Interviewer: The target is a GNAT family acetyltransferase from the Terrabacteria group: MFLFFNHFDTIAGHPLTLKIIEKNPGDQQAIPFYYYNILLSGSDQPIGKISLRVGHNFHSYYNGNIGYEIDLAHRGHHYAAAACQMLFPLAKAHGMEYLDITCDEDNIASYKTLERLGVELLEICTPPQSYCYWNETIQPHRIYRLKLQ

The starting design is a 90-residue minibinder: MRLIFRLEAPKEDAEEIGEEALEENLEDYGLSGLLDEALEALEEYLEIAIEEGTPAFVEVEDEDDDDDFVGIGFEVTGDSVVIEFWINVA

Here is the predicted structure of the unmutated complex.
């Protein structure tokens, strides 16, 4: 039984606040995850979303531990990197030693975020058919790793 | 982005210990120009973290160089607070 931490339901800060949307225990293939709204502090309207998948398995290597999207109007302010940083204590509280972060090879929108976080590129590969989200149009993935300090 | 310091202090001492650590460490990385703003952010968000019992993270950026920043993280652990200082320099 996976135990979620409730004291991370709100992560305060500036310029951002993260507020929990969902805690999902997953299944045999999908590992547990937290899912958050990203807000500008002082506002109740989300500017994006971010998730943390807790743990590592065959599928999470290709799917990543962090997924995010910042609304178009709010891009260019390093908010994705800031939101990712805000999840480090939660990941460490679950005993994670690193985060895998993936994007499609042709998705360069995440470039500044990855540079600011200081990730290591592990490989560029097409996930195998045994990957749980594989489909016939799957794009090659860039798989990055961030060691948690 | 780089963690440069982590400390754990009793809630009642955390502001003083955190401010002293911030003053001592930012100069070593050429970020003393952000010190006053970082001290204000530490005081404000430490209080929020303690009062609400929630983690917090605040960024203080150099307006003239968007690659230079200080990040300050807070996590309340019982009667203590963990404070982390993060930096990015060009």
């Amino acid at each position: 039984m996976f135990l979620f931490f409730n004291h991370f339901d709100t992560i305060a800060g500036h310029p951002l606040t993260l507020k929990i949307i969902e805690k999902n225990p997953g299944d045999q293939q999908a590992i547990p995850f937290y899912y958050y709204n990203i807000l500008l502090s002082g506002s109740d309207q989300p500017i994006g979303k971010i998730s943390l998948r807790v743990g590592h398995n065959f599928h999470s290597y290709y799917n990543g531990n962090i997924g995010y999207e910042i609304d178009l109007a709010h891009r260019g302010h390093h908010y994705a990197a800031a939101a990712c940083q805000m999840l480090f204590p939660l990941a460490k509280a679950h005993g994670m030693e690193y985060l895998d972060i993936t994007c499609d090879e042709d998705n360069i929108a995440s470039y500044k975020t990855l540079e600011r976080l200081g990730v290591e590129l592990l490989e560029i590969c097409t996930p195998p058919q045994s990957y749980c989200y594989w489909n016939e149009t799957i794009q090659p993935h860039r798989i990055y790793r961030l060691k948690l300090q | 982005m780089r963690l440069i310091f982590r400390l754990e202090a009793p809630k009642e001492d955390a502001e003083e210990i955190g401010e002293e650590a911030l003053e001592e460490n930012l100069e070593d990385y050429g970020l003393s120009g952000l010190l006053d703003e970082a001290l204000e952010a530490l005081e404000e968000y430490l209080e929020i973290a303690i009062e609400e019992g929630t983690p917090a993270f605040v960024e203080v950026e150099d307006e003239d160089d968007d690659d230079d920043f200080v990040g300050i993280g807070f996590e309340v652990t019982g009667d203590s607070v963990v404070i982390e200082f993060w930096i990015n320099v060009a």

Where do they meet?

Designer: The binder's second strand pairs, backbone to backbone, with target Ala12 and His14. Its sheet also lies against a helical surface of the target that includes Gln85, Met86, Phe88, Lys92, Arg116 and Leu117. All structures and binding effects here are computed predictions, not experimental measurements.

Interviewer: Each variant is compared with its parent, the best design so far. What does the binder loop edit N88K do?

Designer: That variant is expected to be a much weaker binder, so the parent stays. Asn88 only grazes target Arg116, and with lysine no reliable pose emerges. Charge repulsion is conceivable, but the contacts cannot establish a cause.

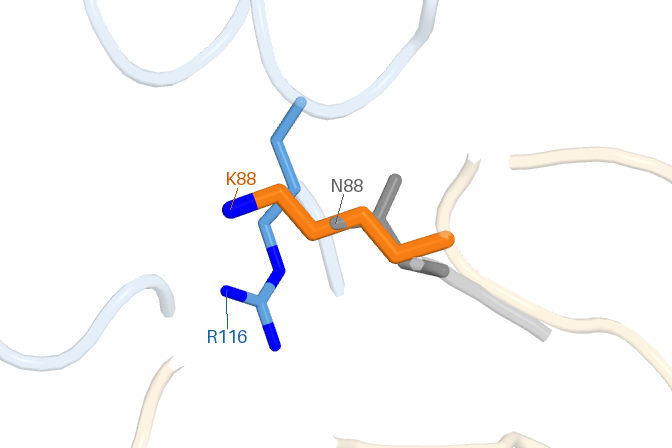
N88K overlaid on the parent's pose, with the old side chain gray, the new one orange and target Arg116 blue. In every panel, a dashed line is a polar contact in that particular model; the description keeps to bonds found in a majority of the models.

Interviewer: And D66A, in another loop?

Designer: It is expected to be a weaker binder and is dropped. Asp66 hydrogen bonds through its backbone to target Arg116, whereas alanine makes only marginal contact. Alanine has the same backbone groups, so the aspartate side chain may help position the loop or attract the arginine.

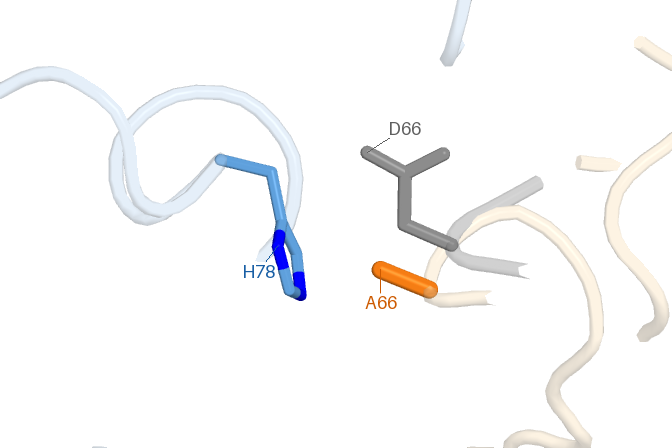
D66A, shown with target His78.

Interviewer: What about G71S, on the third strand?

Designer: This is expected to be a stronger binder and becomes the parent. Glycine has no lasting target contact, while serine brushes target Gln85. Elsewhere, binder Val58 stops resting on target His14. Those changes explain little, though serine generally suits a strand better than glycine and may steady the sheet.

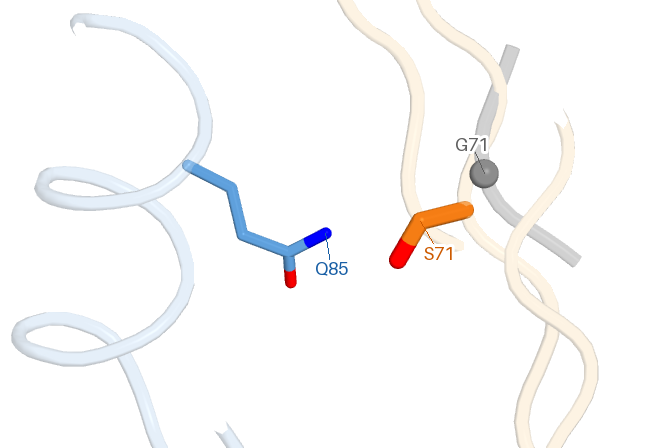
G71S, shown with target Gln85.

Interviewer: How does R6K fare on the first strand?

Designer: Predicted binding is about the same, and Arg6 stays. Both side chains put a positive charge near target Lys92, so that mismatch persists. A hydrogen bond appears between binder Glu37 and target His14, with no evident net benefit.

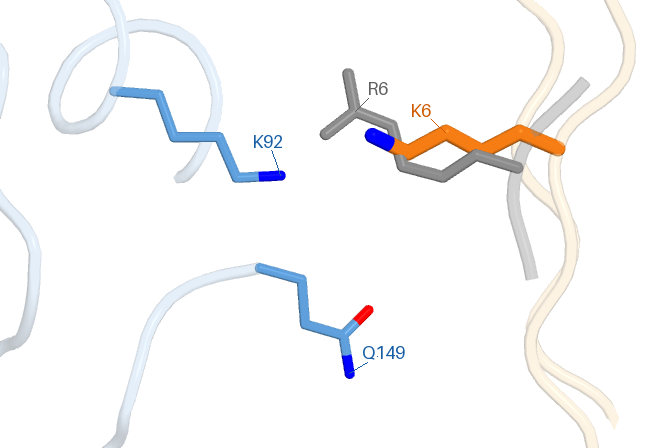
R6K, with target Lys92 and Gln149.

Interviewer: Back at position 66, what happens with D66Y?

Designer: A weaker binder is expected, so aspartate stays. In this parent, Asp66 lies against target His78 and hydrogen bonds to it, besides its backbone bond to Arg116. Tyrosine instead leans on target His77 and bonds through its backbone to His78. Binder Trp86 also loses its packing against target Gln85 and Phe88. With the alanine result, this suggests the loop suits a short, charged side chain.

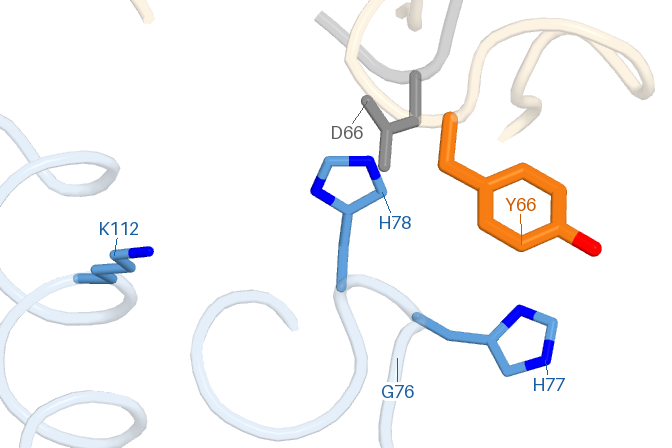
D66Y, with target Gly76, His77, His78 and Lys112.

Interviewer: What if the loop edit P55E comes with F69Y and E75D on the third strand?

Designer: The combination is expected to be a much weaker binder, and none of it is kept. Glu55 retains proline's contacts with target Phe8 and Ile11 and adds Pro89. Tyr69 still lies against target Arg116 and adds a hydrogen bond to its backbone, while the shorter Asp75 loosens the contact with Pro89. Binder Ser71 gains a hydrogen bond to target Gln85. Placing a charge at 55 against nonpolar residues may be costly, but this variant cannot separate the edits.

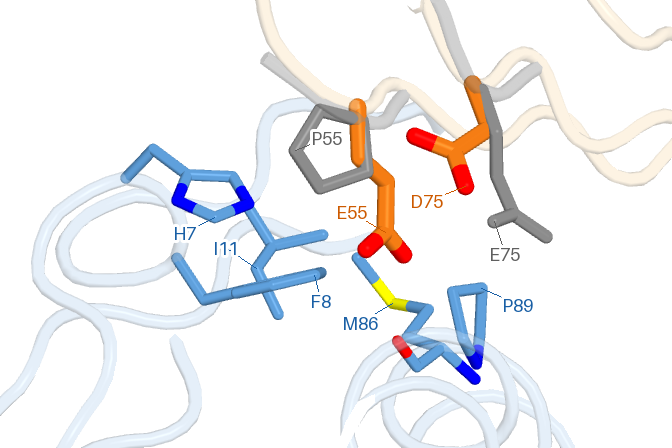
P55E and E75D, with target His7, Phe8, Ile11, Met86 and Pro89.

Interviewer: What does F57Q do on the second strand?

Designer: It is expected to give a much weaker binder and is discarded. Phe57 nestles against target Ala82, Gln85 and Met86, and glutamine keeps only Met86. The backbone pairing with target Ala12 and His14 survives, and binder Ser71 gains its bond to Gln85, so lost nonpolar packing is the likely cost.

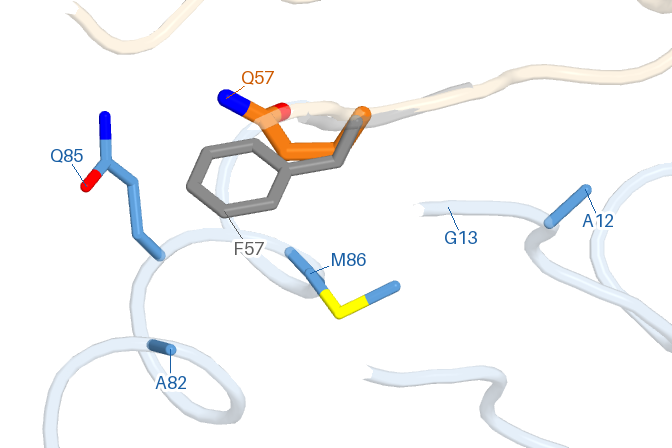
F57Q, with target Ala12, Gly13, Ala82, Gln85 and Met86.

Interviewer: And a larger ring there, F57W?

Designer: That too is expected to be a much weaker binder, so Phe57 stays. Tryptophan preserves the strand pairing and the contacts with target Gln85 and Met86, but loses Ala82. Both replacements give up that contact, which suggests that phenylalanine's particular shape matters.

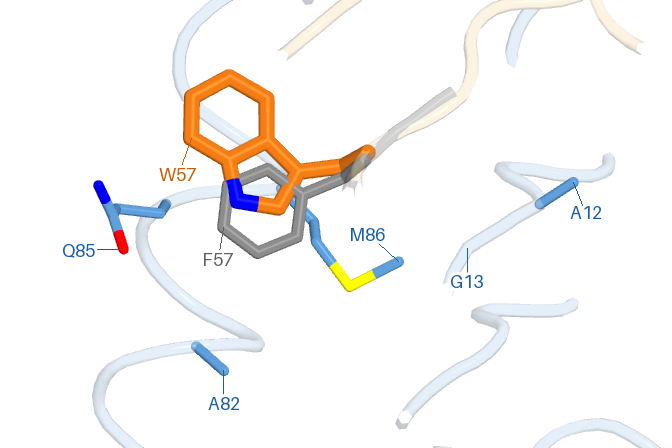
F57W, with target Ala12, Gly13, Ala82, Gln85 and Met86.

Interviewer: Further along that strand, what comes of E59L?

Designer: The variant is expected to be a stronger binder and takes over as parent. Leucine keeps the backbone pairing with target His14 but gives up glutamate's salt bridge to Arg116. Binder Ser71 gains a hydrogen bond to target Gln85, although discarded variants show that too. Perhaps leucine favors the strand, or removing water from glutamate costs more than its salt bridge repays.

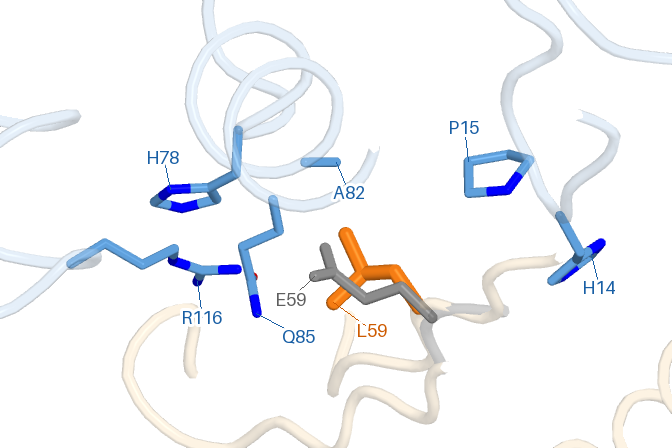
E59L, with target His14, Pro15, His78, Ala82, Gln85 and Arg116.

Interviewer: What about G53D, in the loop before that strand?

Designer: It is expected to bind about as well as the parent, which is retained. Glycine has no persistent contact and aspartate merely skims target His7, so the position seems peripheral.

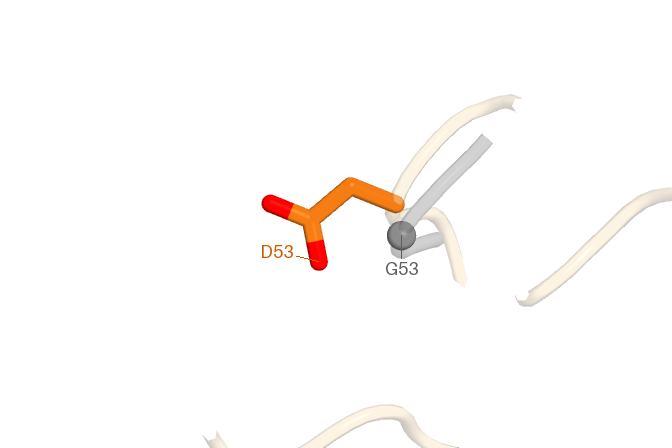
G53D, with no target residue near enough to draw.

Interviewer: Suppose R2Y on the first strand joins T54F and P55D in that loop?

Designer: A much weaker binder is expected, and the edits are dropped. In the parent, Arg2 hydrogen bonds to the backbone of target Arg116 and Leu117, Thr54 grazes target His7, and Pro55 rests on target Phe8. The variant cannot be placed with confidence, leaving no new contacts to compare. An acid again replaces Pro55, which is suggestive, but either other edit could be responsible.

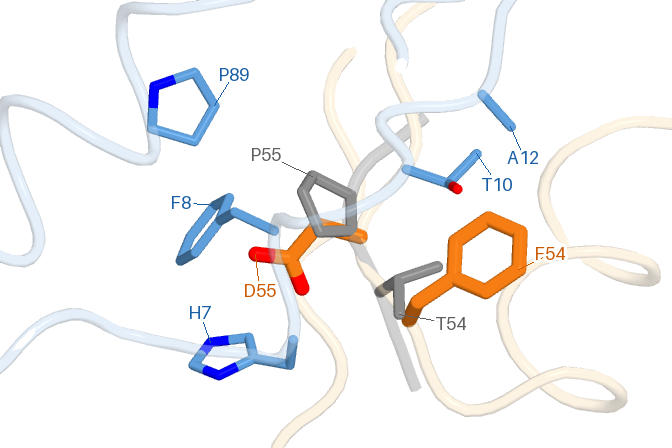
P55D and T54F, with target His7, Phe8, Thr10, Ala12 and Pro89.

Interviewer: What does E75D do alone?

Designer: Binding is expected to be essentially unchanged, and Glu75 stays. Glutamate lightly touches target Pro89 in this parent, and aspartate makes similarly faint contact with His7, Phe8 and Pro89. That points toward P55E or F69Y in the earlier combination, though the parent differs.

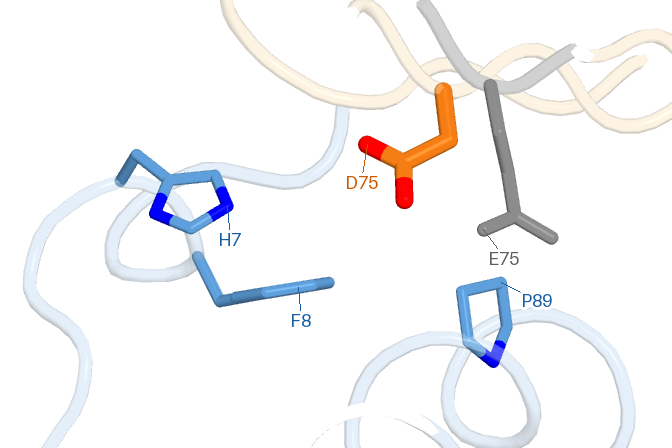
E75D, with target His7, Phe8 and Pro89.

Interviewer: And L59P, on the second strand?

Designer: This one is expected to be a much weaker binder, so leucine remains. Leu59 pairs with the backbone of target His14, while the proline variant has no dependable pose. Proline lacks an amide hydrogen and restricts the backbone, so it probably disrupts the paired strand.

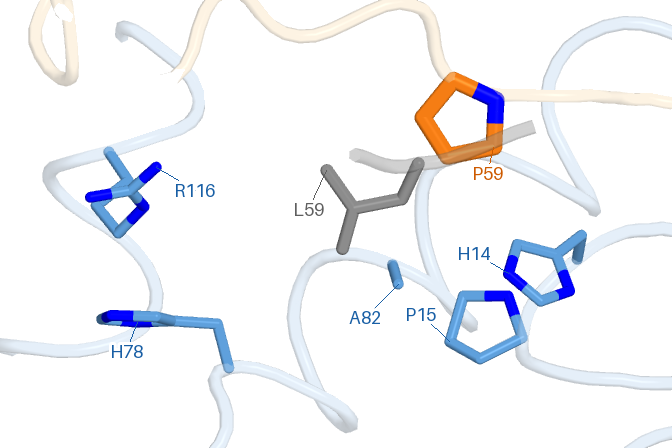
L59P, with target His14, Pro15, His78, Ala82 and Arg116.

Interviewer: On the fourth strand, how does W86Y fare?

Designer: It is expected to be a weaker binder and is set aside. Trp86 lies against target Gln85, Phe88 and Leu117, whereas the smaller tyrosine only just reaches Gln85 and Phe88. Binder Arg2 also loses its bond to the Leu117 backbone. New packing between binder Leu59 and target Pro15 apparently does not compensate.

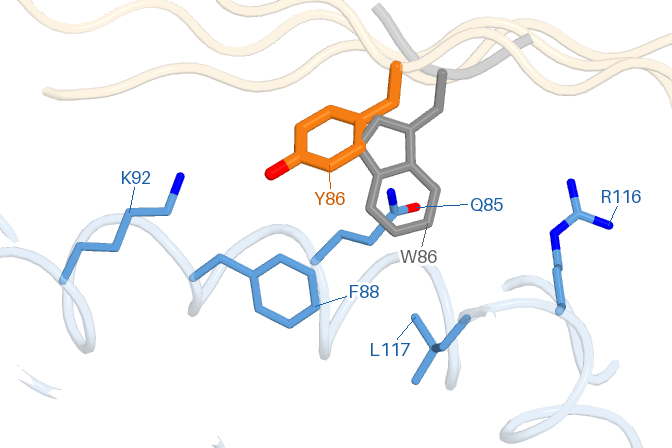
W86Y, with target Gln85, Phe88, Lys92, Arg116 and Leu117.

Interviewer: What about W86M?

Designer: Again a weaker binder is expected, and Trp86 stays. Methionine is nonpolar and flexible, but retains only a glancing contact with target Gln85. Both replacements suggest that this surface suits tryptophan's broad, flat ring system.

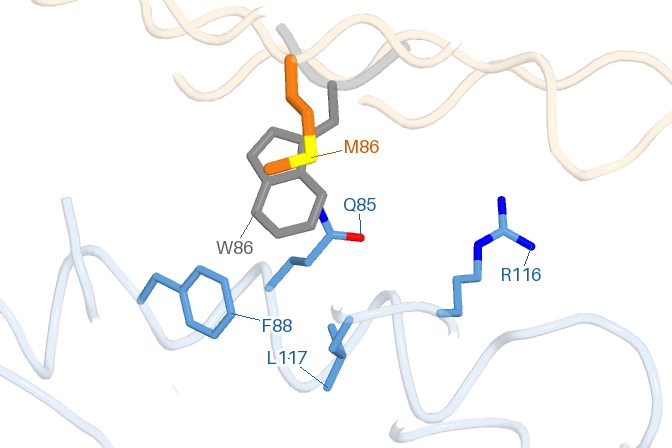
W86M, with target Gln85, Phe88, Arg116 and Leu117.

Interviewer: What does the loop edit N88K do on the current parent?

Designer: Here it is expected to give a stronger binder, and it is carried forward. Neither asparagine nor lysine holds a steady target contact, so local contacts do not explain the reversal. Elsewhere, binder Met1 gains packing against target Gln85 and Leu117 and a backbone bond with Arg116. Binder Arg2 loses its bonds to Arg116 and Leu117, and Trp86 loses contact with Leu117. An edit's predicted effect can evidently depend on the sequence around it.

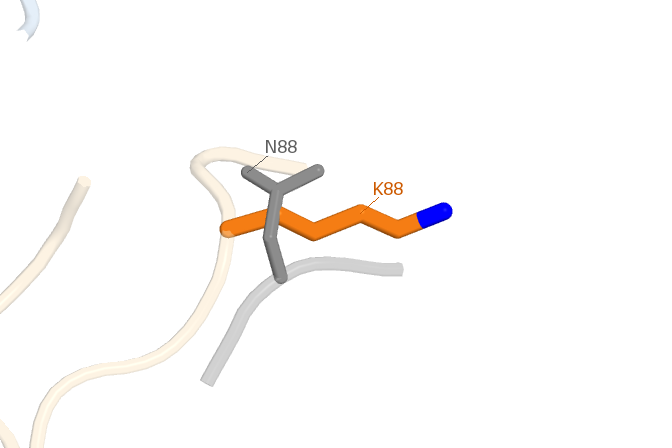
N88K, with no target residue within drawing range.

Interviewer: How about M1V at the amino terminus, together with T54V in a loop and G73N on the third strand?

Designer: That variant is expected to be a stronger binder and becomes the parent. Val1 keeps methionine's packing against target Gln85 and Leu117, trades packing on Arg116 for Phe88, and bonds backbone to backbone with Leu117 as well as Arg116. Val54, like threonine, makes only light contact. Where glycine had no stable partner, Asn73 hydrogen bonds to the backbone of target Gln85 and rests on Pro89.

Binder Glu75 also settles against target Phe8, while binder Arg6 and Tyr45 lose their bonds to the backbones of target Gln149 and Gly13, respectively. Val1 and Asn73 are plausible contributors, but neither is tested alone.

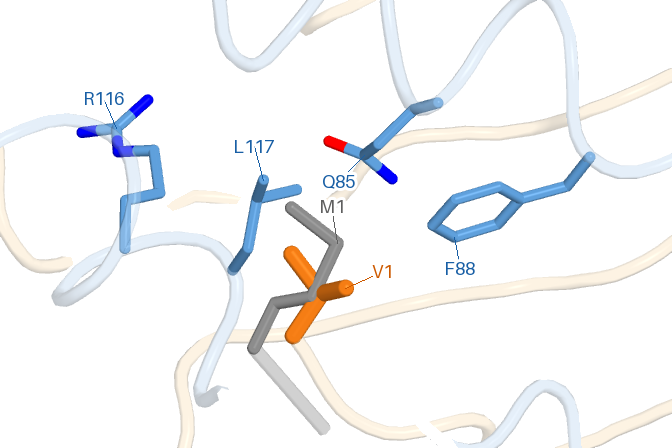
M1V, with target Gln85, Phe88, Arg116 and Leu117.

Interviewer: And L59I and E61S on the second strand, with E84R on the fourth?

Designer: Together they are expected to make a weaker binder, so the parent stands. Ile59 keeps the pairing with target His14 and shifts its packing from Pro15 to Ala82. Ser61 loses glutamate's salt bridge to target Arg116, and Arg84 loses the one to target Lys92, only brushing Pro89.

Binder Val1 and Asn73 also lose their bonds to target Arg116 and Gln85, respectively. Binder Phe57 exchanges target Ala82 for Pro89, and Tyr45 regains its bond to target Gly13. Losing the charge pairs is a reasonable explanation, though no single edit can be blamed.

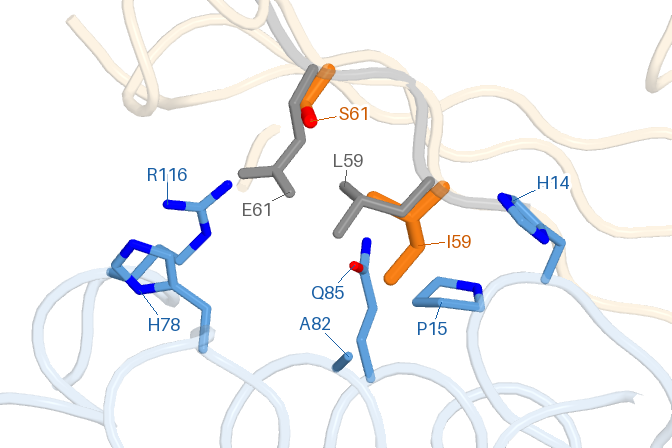
L59I and E61S, with target His14, Pro15, His78, Ala82, Gln85 and Arg116.

Interviewer: Which design is best overall?

Designer: The one carrying M1V, T54V, E59L, G71S, G73N and N88K. It is expected to be a much stronger binder than the starting design, and its interface is predicted with confidence.

Its sequence is: VRLIFRLEAPKEDAEEIGEEALEENLEDYGLSGLLDEALEALEEYLEIAIEEGVPAFVLVEDEDDDDDFVSINFEVTGDSVVIEFWIKVA

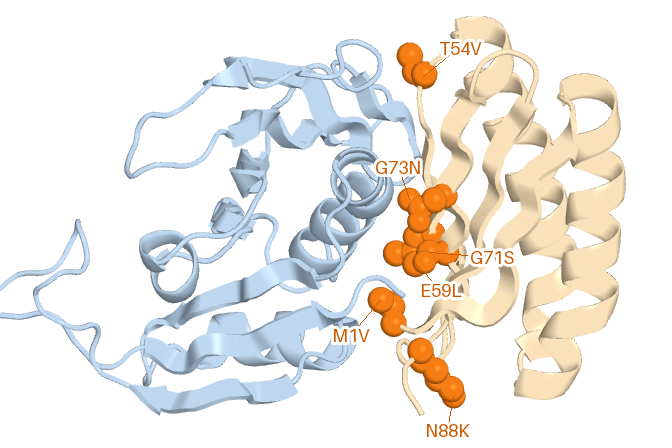
The final complex, with the target pale blue, the binder pale orange and side chains that differ from the start as orange spheres.

Interviewer: So what does this target want from a binder?

Designer: The predictions favor backbone pairing from binder positions 55, 57 and 59 to target Ala12 and His14, supported by well-fitted nonpolar side chains. That means phenylalanine at 57 against target Ala82, Gln85 and Met86, leucine at 59 beside Pro15, and tryptophan at 86 on Phe88. Among polar residues, they favor serine at 71 near target Gln85 and aspartate at 66 near His78 and Arg116.

With support only from combined edits, they also favor binder Val1 and Asn73 against the helical surface, Pro55 on target Phe8 and Ile11, and glutamates at 61 and 84 facing target Arg116 and Lys92. Lysine at 88 is favored only in the later background. The predictions argue against proline at 59, glutamine or tryptophan at 57, smaller side chains at 86, replacing Asp66 and, more tentatively, an acid at 55.